Researcher: A tryptophan on a helix of the target, an OsmC-like protein from Alphaproteobacteria, marks the site for this two-helix minibinder.

The target sequence is MVKPPPTPDIPPSLGGKRALDFVVAQAKADPSAVRTLRCRTVAQGRLSQLNYIRDLPPQPVMEDEPEGILGEAAAPNASEALLAALGSCLSIGIHANALARGIPIRSLELSVEADINMTSVWGAGDLHPKTIGFESIRVAVSIDADASRKVLAAMIKHTVLWSPVANTLHNPVHLDVGLTPATPAVPAAA

The starting binder is RKLTMPEITRNMQARDRQFWAEIDALKASGLDTGAEIDAALDSYWADYEAYEEAMPQGRKDWLAQ

Backbone model:
Amino acid sequence: MVKPPPTPDIPPSLGGKRALDFVVAQAKADPSAVRTLRCRTVAQGRLSQLNYIRDLPPQPVMEDEPEGILGEAAAPNASEALLAALGSCLSIGIHANALARGIPIRSLELSVEADINMTSVWGAGDLHPKTIGFESIRVAVSIDADASRKVLAAMIKHTVLWSPVANTLHNPVHLDVGLTPATPAVPAAA
Amino acid sequence: RKLTMPEITRNMQARDRQFWAEIDALKASGLDTGAEIDAALDSYWADYEAYEEAMPQGRKDWLAQ
């Protein structure tokens, strides 16, 4: 397999030290602030969904279809989307922490892998007892930056410890899934 | 009793804050030589590896129960 090309250089002004300092000051001024993040997932049929987040173009998520269908090329599946969220969160954290410490980064790439047994098929397949969900997740960080490898390793561990997505994955979160009230029936036409 | 994942995470976060405070103090006092930085890193890494070993083996032990 051909290795991917080097990650393009990151512009020095992306996120900017001044912008970061502002965000940090705001967070320290109100450390108990809570934000609600929202996503609206709308099924499209054929195991395809569209995810609406703010005014952004909707993002598709699909489970691969059996042979001969272009599902594997059309969109990530739900488990893959979770890996992308983790990689993105860690990449953002590494950039922010490097910027805070005055460490220029020339390139940054994360490889995210996970192992999962999906034979339960969401409850429709093999239901003998087994672990459901990722058995393990592995993240490899490739970084070119102006700090020793030991300092970079410590900064990466710091990023993982304080990443919202990483913490959501390896610490319990209350999950409340409920059925909304039924829509009233439409009266029959007179 | 065995520590839960949230307890392990908080212990690691506390140690991580201590480590970066130590680095900042060395820089502020002009004692941030390569040897002093390396010593702080070695200590941090040793403690972190101990916590990390408890996590993977903790989950493995958990799943084997």

Modeller: That is Trp162. The binder has 65 residues, so every higher number belongs to the target. All structures and binding changes here are computed, with no measurement to confirm them. Each round is compared with the incumbent, the best design so far.

Researcher: Binder Arg59 has no lasting target contact. If I introduce R59H, does binding go down?

Modeller: No, it is predicted to hold steady. Histidine finds no partner either, and the starting design stays.

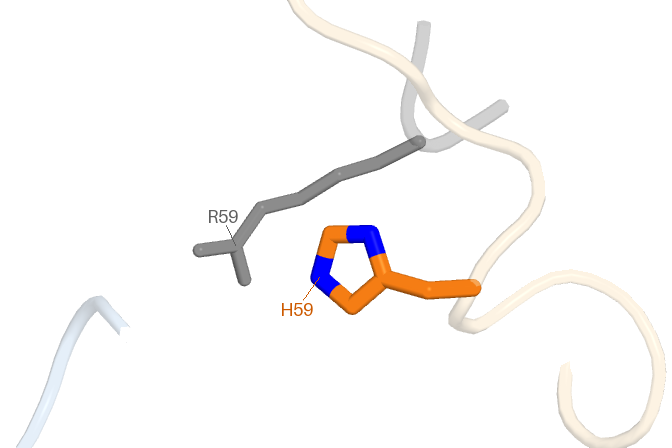
R59H is overlaid with the old side chain gray and the new orange; target residues, blue in other close-ups, are too distant to appear. Here and below, any dashes link polar atoms that lie close in one sampled model; the description keeps to bonds found in a majority of the models.

Researcher: Lys27, on the first helix, also lacks a partner. Does binding get worse or better with K27E?

Modeller: Better, the prediction says. Glu27 forms a salt bridge with target Arg101, as does binder Asp24, and Tyr48 gains a hydrogen bond to the Lys157 backbone, though Met5 loosens from His170. Reversing the charge probably turns repulsion from the arginine into attraction. K27E is carried forward.

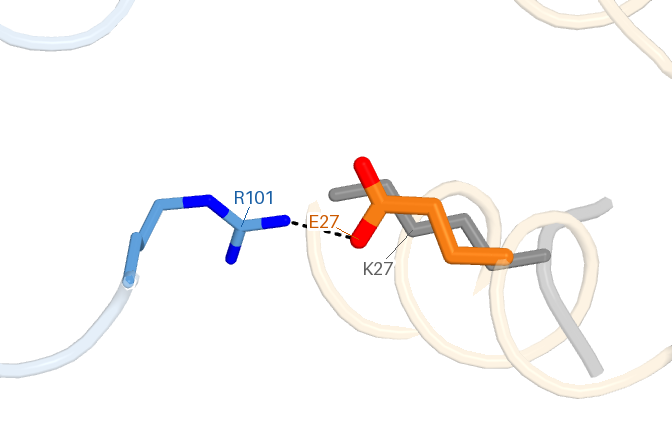
K27E is shown with target Arg101.

Researcher: Leu63, near the binder's end, rests against Thr131. How would you describe the impact of L63I?

Modeller: Negligible, as modelled. Isoleucine touches Thr131 and also Lys130, but two such similar side chains probably serve equally well. Leu63 stays.

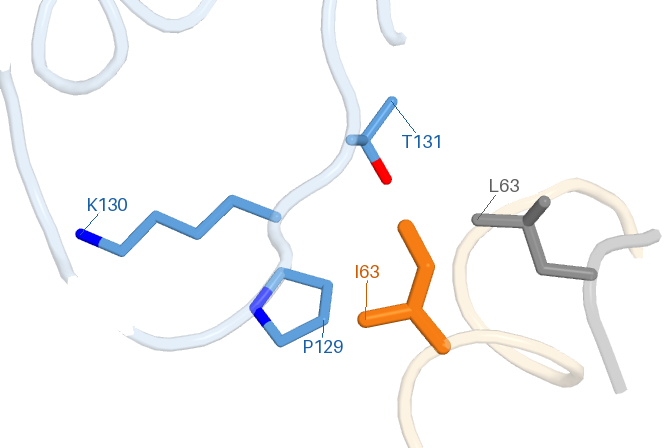
L63I is overlaid beside target Pro129, Lys130 and Thr131.

Researcher: Trp45, on the second helix, lies against Ala153 and Lys157. Does W45L lower binding?

Modeller: No, predicted binding rises sharply. Leu45 contacts Lys150, Ala153 and Ala154, and binder Tyr48 now reaches Leu161. A compact hydrophobic side chain probably fits over those small alanines better than a bulky indole, letting the helices settle together. W45L joins the incumbent.

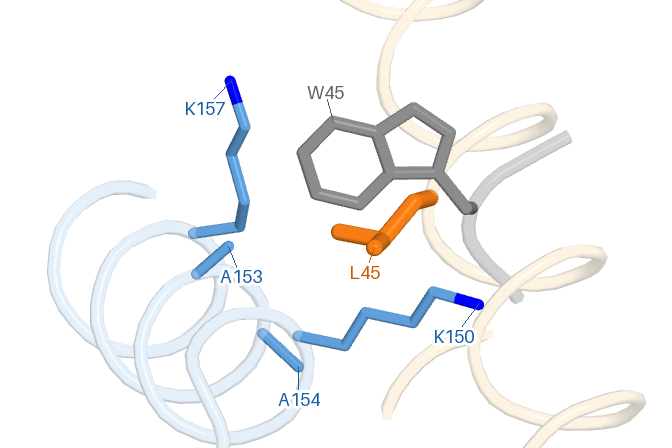
W45L is shown with target Lys150, Ala153, Ala154 and Lys157.

Researcher: Lys60 only grazes Glu135. Is K60L worse or better?

Modeller: Most likely neither, by the prediction. Leu60 merely brushes Thr131. Elsewhere, Met5 meets His170, Pro6 meets Pro172 and Leu45 meets Lys157, without evident benefit. Lys60 remains.

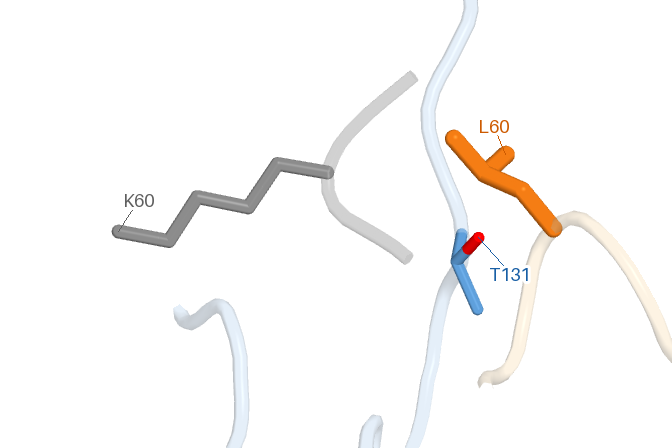
K60L is overlaid near target Thr131.

Researcher: Met5 skims His170 and Asn171, while Arg59 now skims Thr131 and Glu135. What is the impact of M5K+R59H?

Modeller: The expected effect is negligible. Lys5 keeps the same faint contacts, and His59 just reaches Lys130 and Thr131. Both seem peripheral, and neither mutation is kept.

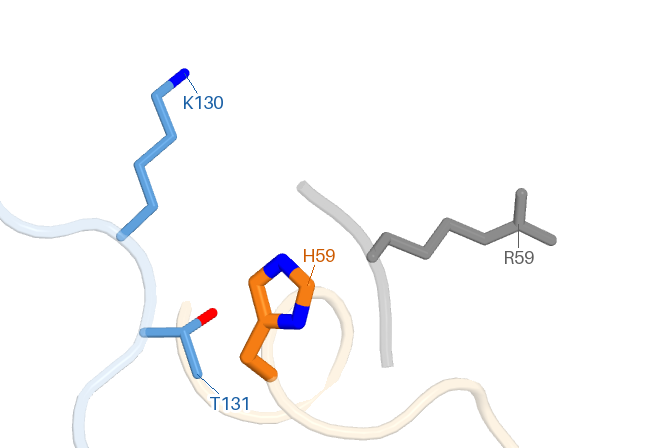
R59H is overlaid near target Lys130 and Thr131.

Researcher: Pro56, in the second helix, has no stable target contact, and Arg59 still has only those light ones. If I introduce P56L+R59H, does binding drop?

Modeller: No, it is predicted to go up. Leu56 has no partner, His59 grazes Glu135, and Leu63 settles against Thr131, which hardly explains the gain. Replacing proline may steady the helix by restoring a backbone hydrogen bond, but P56L is not tested alone. Both mutations are carried forward.

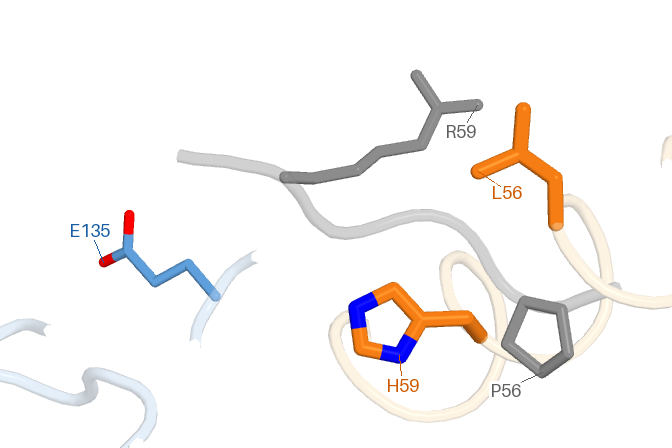
P56L+R59H is overlaid with target Glu135 in view.

Researcher: Gln13 hydrogen-bonds to the Leu161 backbone and lies against Leu161 and Trp162, while Glu27 pairs with Arg101. Does Q13N+E27I make binding worse or better?

Modeller: Worse, as computed. Asn13 scarcely reaches Trp162, Ile27 trades the salt bridge for contact with Val151, and Met55 and Leu63 lose their contacts with His170 and Thr131. The shorter amide, the missing charge or both could be responsible. The incumbent stands.

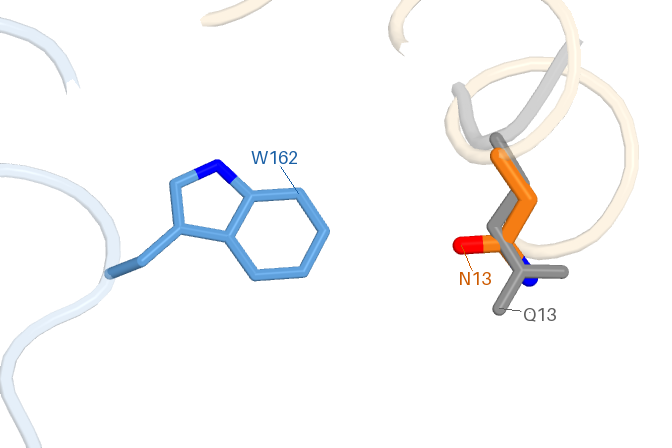
Q13N is overlaid beside target Trp162.

Researcher: His59 has just that faint contact with Glu135. How would you describe the effect of H59D?

Modeller: Negative, in the prediction. Asp59 holds no target contact. Its charge may be repelled by Glu135, a problem neither arginine nor histidine would have. His59 stays.

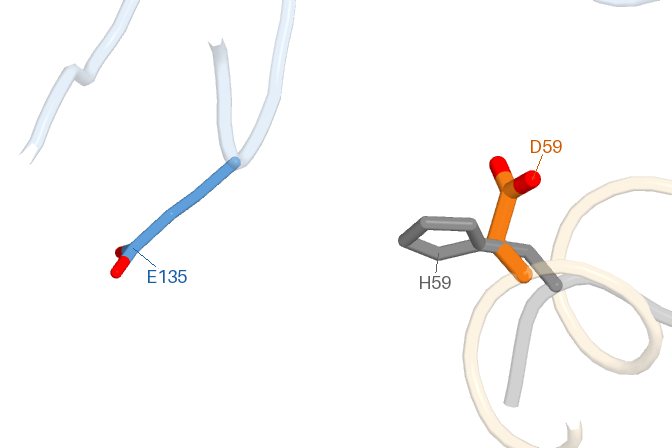
H59D is shown with target Glu135.

Researcher: Arg17, on the first helix, leans on Trp162. Does binding fall with R17Q?

Modeller: No, it is expected to stay level. Gln17 also lies against the ring, suggesting that this contact needs no positive charge. Arg17 is retained.

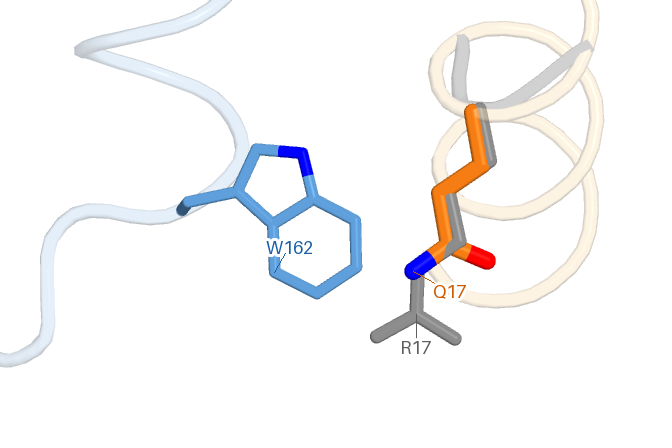
R17Q is shown with target Trp162.

Researcher: Trp20 contacts Arg101, Ala154 and His158, and hydrogen-bonds to that histidine. Is W20Y worse or better?

Modeller: Neither, as modelled. Tyr20 loses the hydrogen bond and Ala154 but keeps Arg101 and His158, while the backbone of binder Gln65 gains a hydrogen bond to Lys130. A smaller aromatic ring apparently covers enough. The incumbent keeps Trp20.

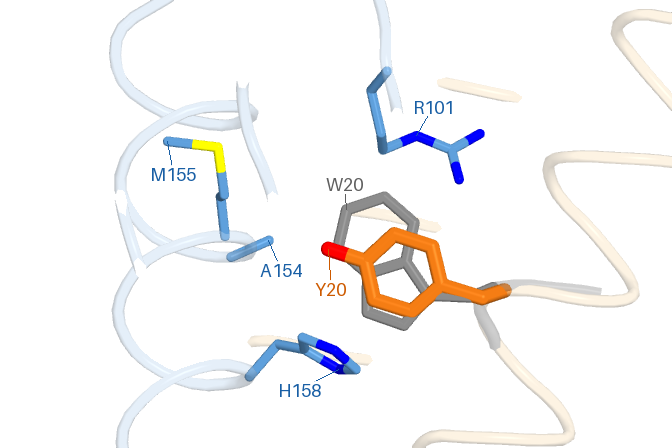
W20Y is shown with target Arg101, Ala154, Met155 and His158.

Researcher: Leu41 sits against Lys150 and Val151, and Leu45 against Lys150, Ala153, Ala154 and Lys157. What impact does L41Q+L45W have?

Modeller: A strongly negative one is predicted. Gln41 keeps only Lys150, Trp45 keeps only Ala153 and Lys157, and Tyr44 comes off Ala154. The earlier W45L result points to the returning bulk as a cause, though a polar residue at 41 may add to the damage. Both leucines stay.

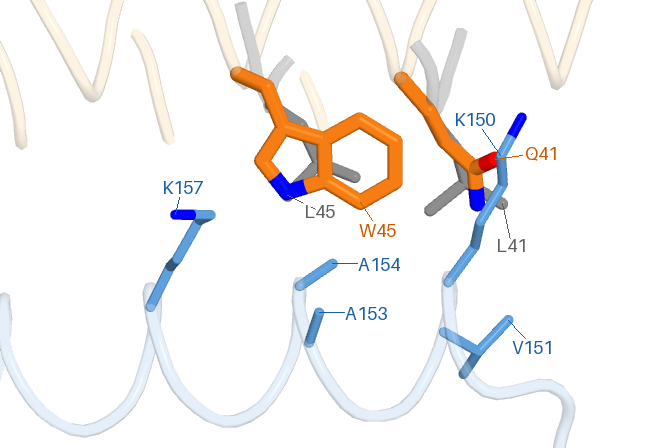
L41Q+L45W is shown with target Lys150, Val151, Ala153, Ala154 and Lys157.

Researcher: Gln57 and Ala64, late in the second helix, have no regular partners. If I introduce Q57E+A64R, does binding go down?

Modeller: No, computed binding holds steady. Neither new charge engages the target, which probably explains it, and Leu63 leaves Thr131 at no apparent cost. The pair is not adopted.

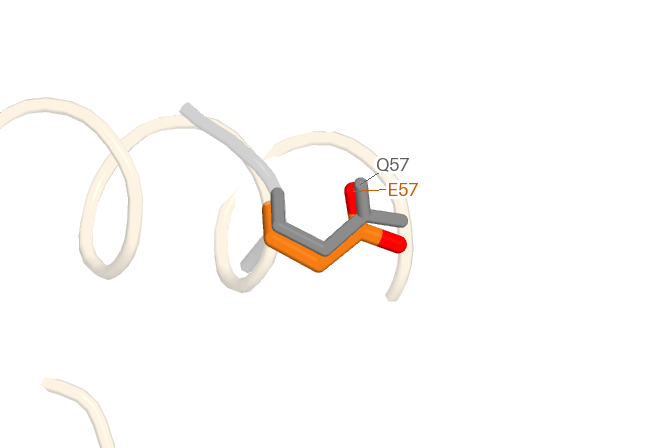
Q57E is shown with no target residue near enough to draw.

Researcher: Pro6, early in the first helix, touches Pro172. Is binding worse or better with P6A?

Modeller: Most likely neither, by the prediction. Ala6 just brushes Asn171, Gln13 loses its hydrogen bond to Leu161, and Arg17 leaves Trp162, so those contacts may be dispensable. Pro6 remains.

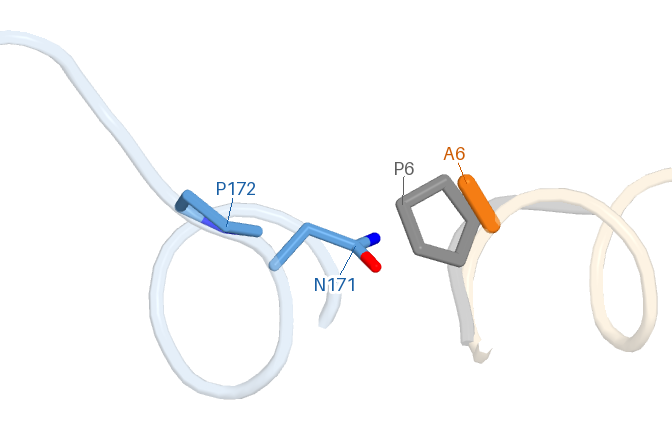
P6A is shown with target Asn171 and Pro172.

Researcher: In the incumbent, Arg17 rests on Trp162 and Tyr44 on Ala154. How would you describe the impact of R17W+Y44K?

Modeller: Negative, as modelled. Neither new residue keeps a target contact. Phe19 also leaves Ala154, Asp16 stops packing against His158, and Tyr48 loses its hydrogen bond to Lys157. New contacts with Asn171 and Lys150 seemingly cannot offset the loosened centre. Neither mutation can be blamed alone, and both are dropped.

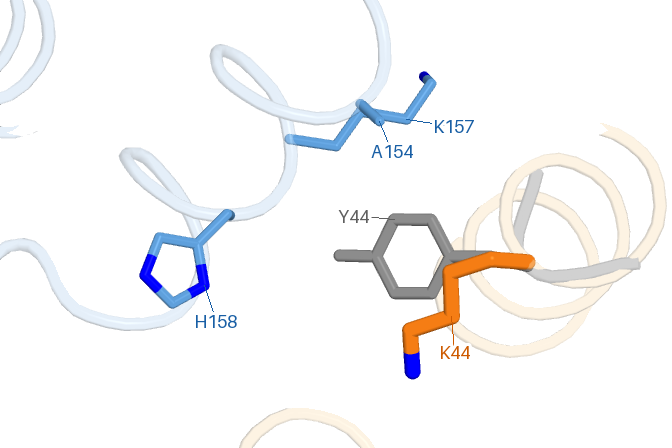
Y44K is shown with target Ala154, Lys157 and His158.

Researcher: Leu45 occupies its patch between Lys150 and Lys157, and Glu52 forms a salt bridge with Lys157. Does L45Q+E52A lower binding?

Modeller: Yes, predicted binding drops steeply, and the binder sits differently. Gln45 now touches Leu161, while Ala52 has no partner. Losing a hydrophobic anchor and a charge pair together probably unseats the helix, though their shares cannot be separated. The incumbent stands.

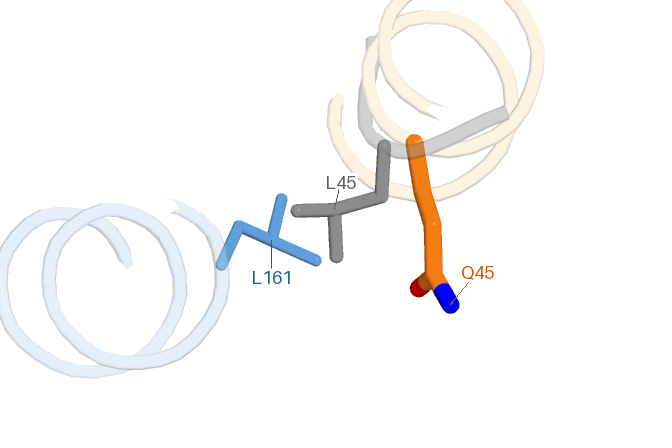
L45Q is overlaid on the new pose beside target Leu161.

Researcher: Which design is best overall?

Modeller: The one carrying K27E+W45L+P56L+R59H. It is predicted to bind far better than the start, with a confidently modelled interface.

Its sequence is RKLTMPEITRNMQARDRQFWAEIDALEASGLDTGAEIDAALDSYLADYEAYEEAMLQGHKDWLAQ

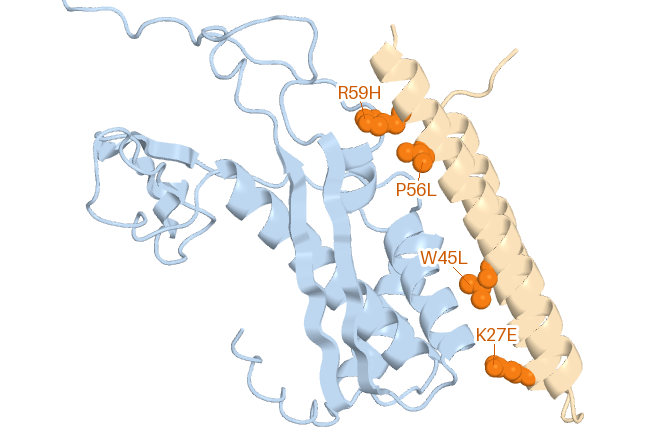
The final complex shows the target in pale blue and the binder in pale orange, with mutated side chains as orange spheres.

Researcher: So what does this target want from a binder?

Modeller: The predictions favor close hydrophobic packing along the target helix from Lys150 to Trp162. The clearest preference is a compact leucine at binder position 45, flanked by Leu41, Tyr44 and Tyr48. On the first helix, position 20 accepts tryptophan or tyrosine against His158, while Asp16 hydrogen-bonds to His158 and Trp162, and Met12 and Gln13 cover Leu161.

They also favor acidic side chains facing the target's positive ones, above all Glu27 at Arg101. Asp24 shares that arginine, Asp38 and Asp42 pair with Lys150, and Glu52 pairs with Lys157, though none of these four is tested alone. Leu56 with His59 suits the far end of the second helix.

The predictions argue against tryptophan at 45 and aspartate at 59. From paired mutations only, they also caution against glutamine at 41 or 45 and lysine at 44, which put polar groups into the hydrophobic centre.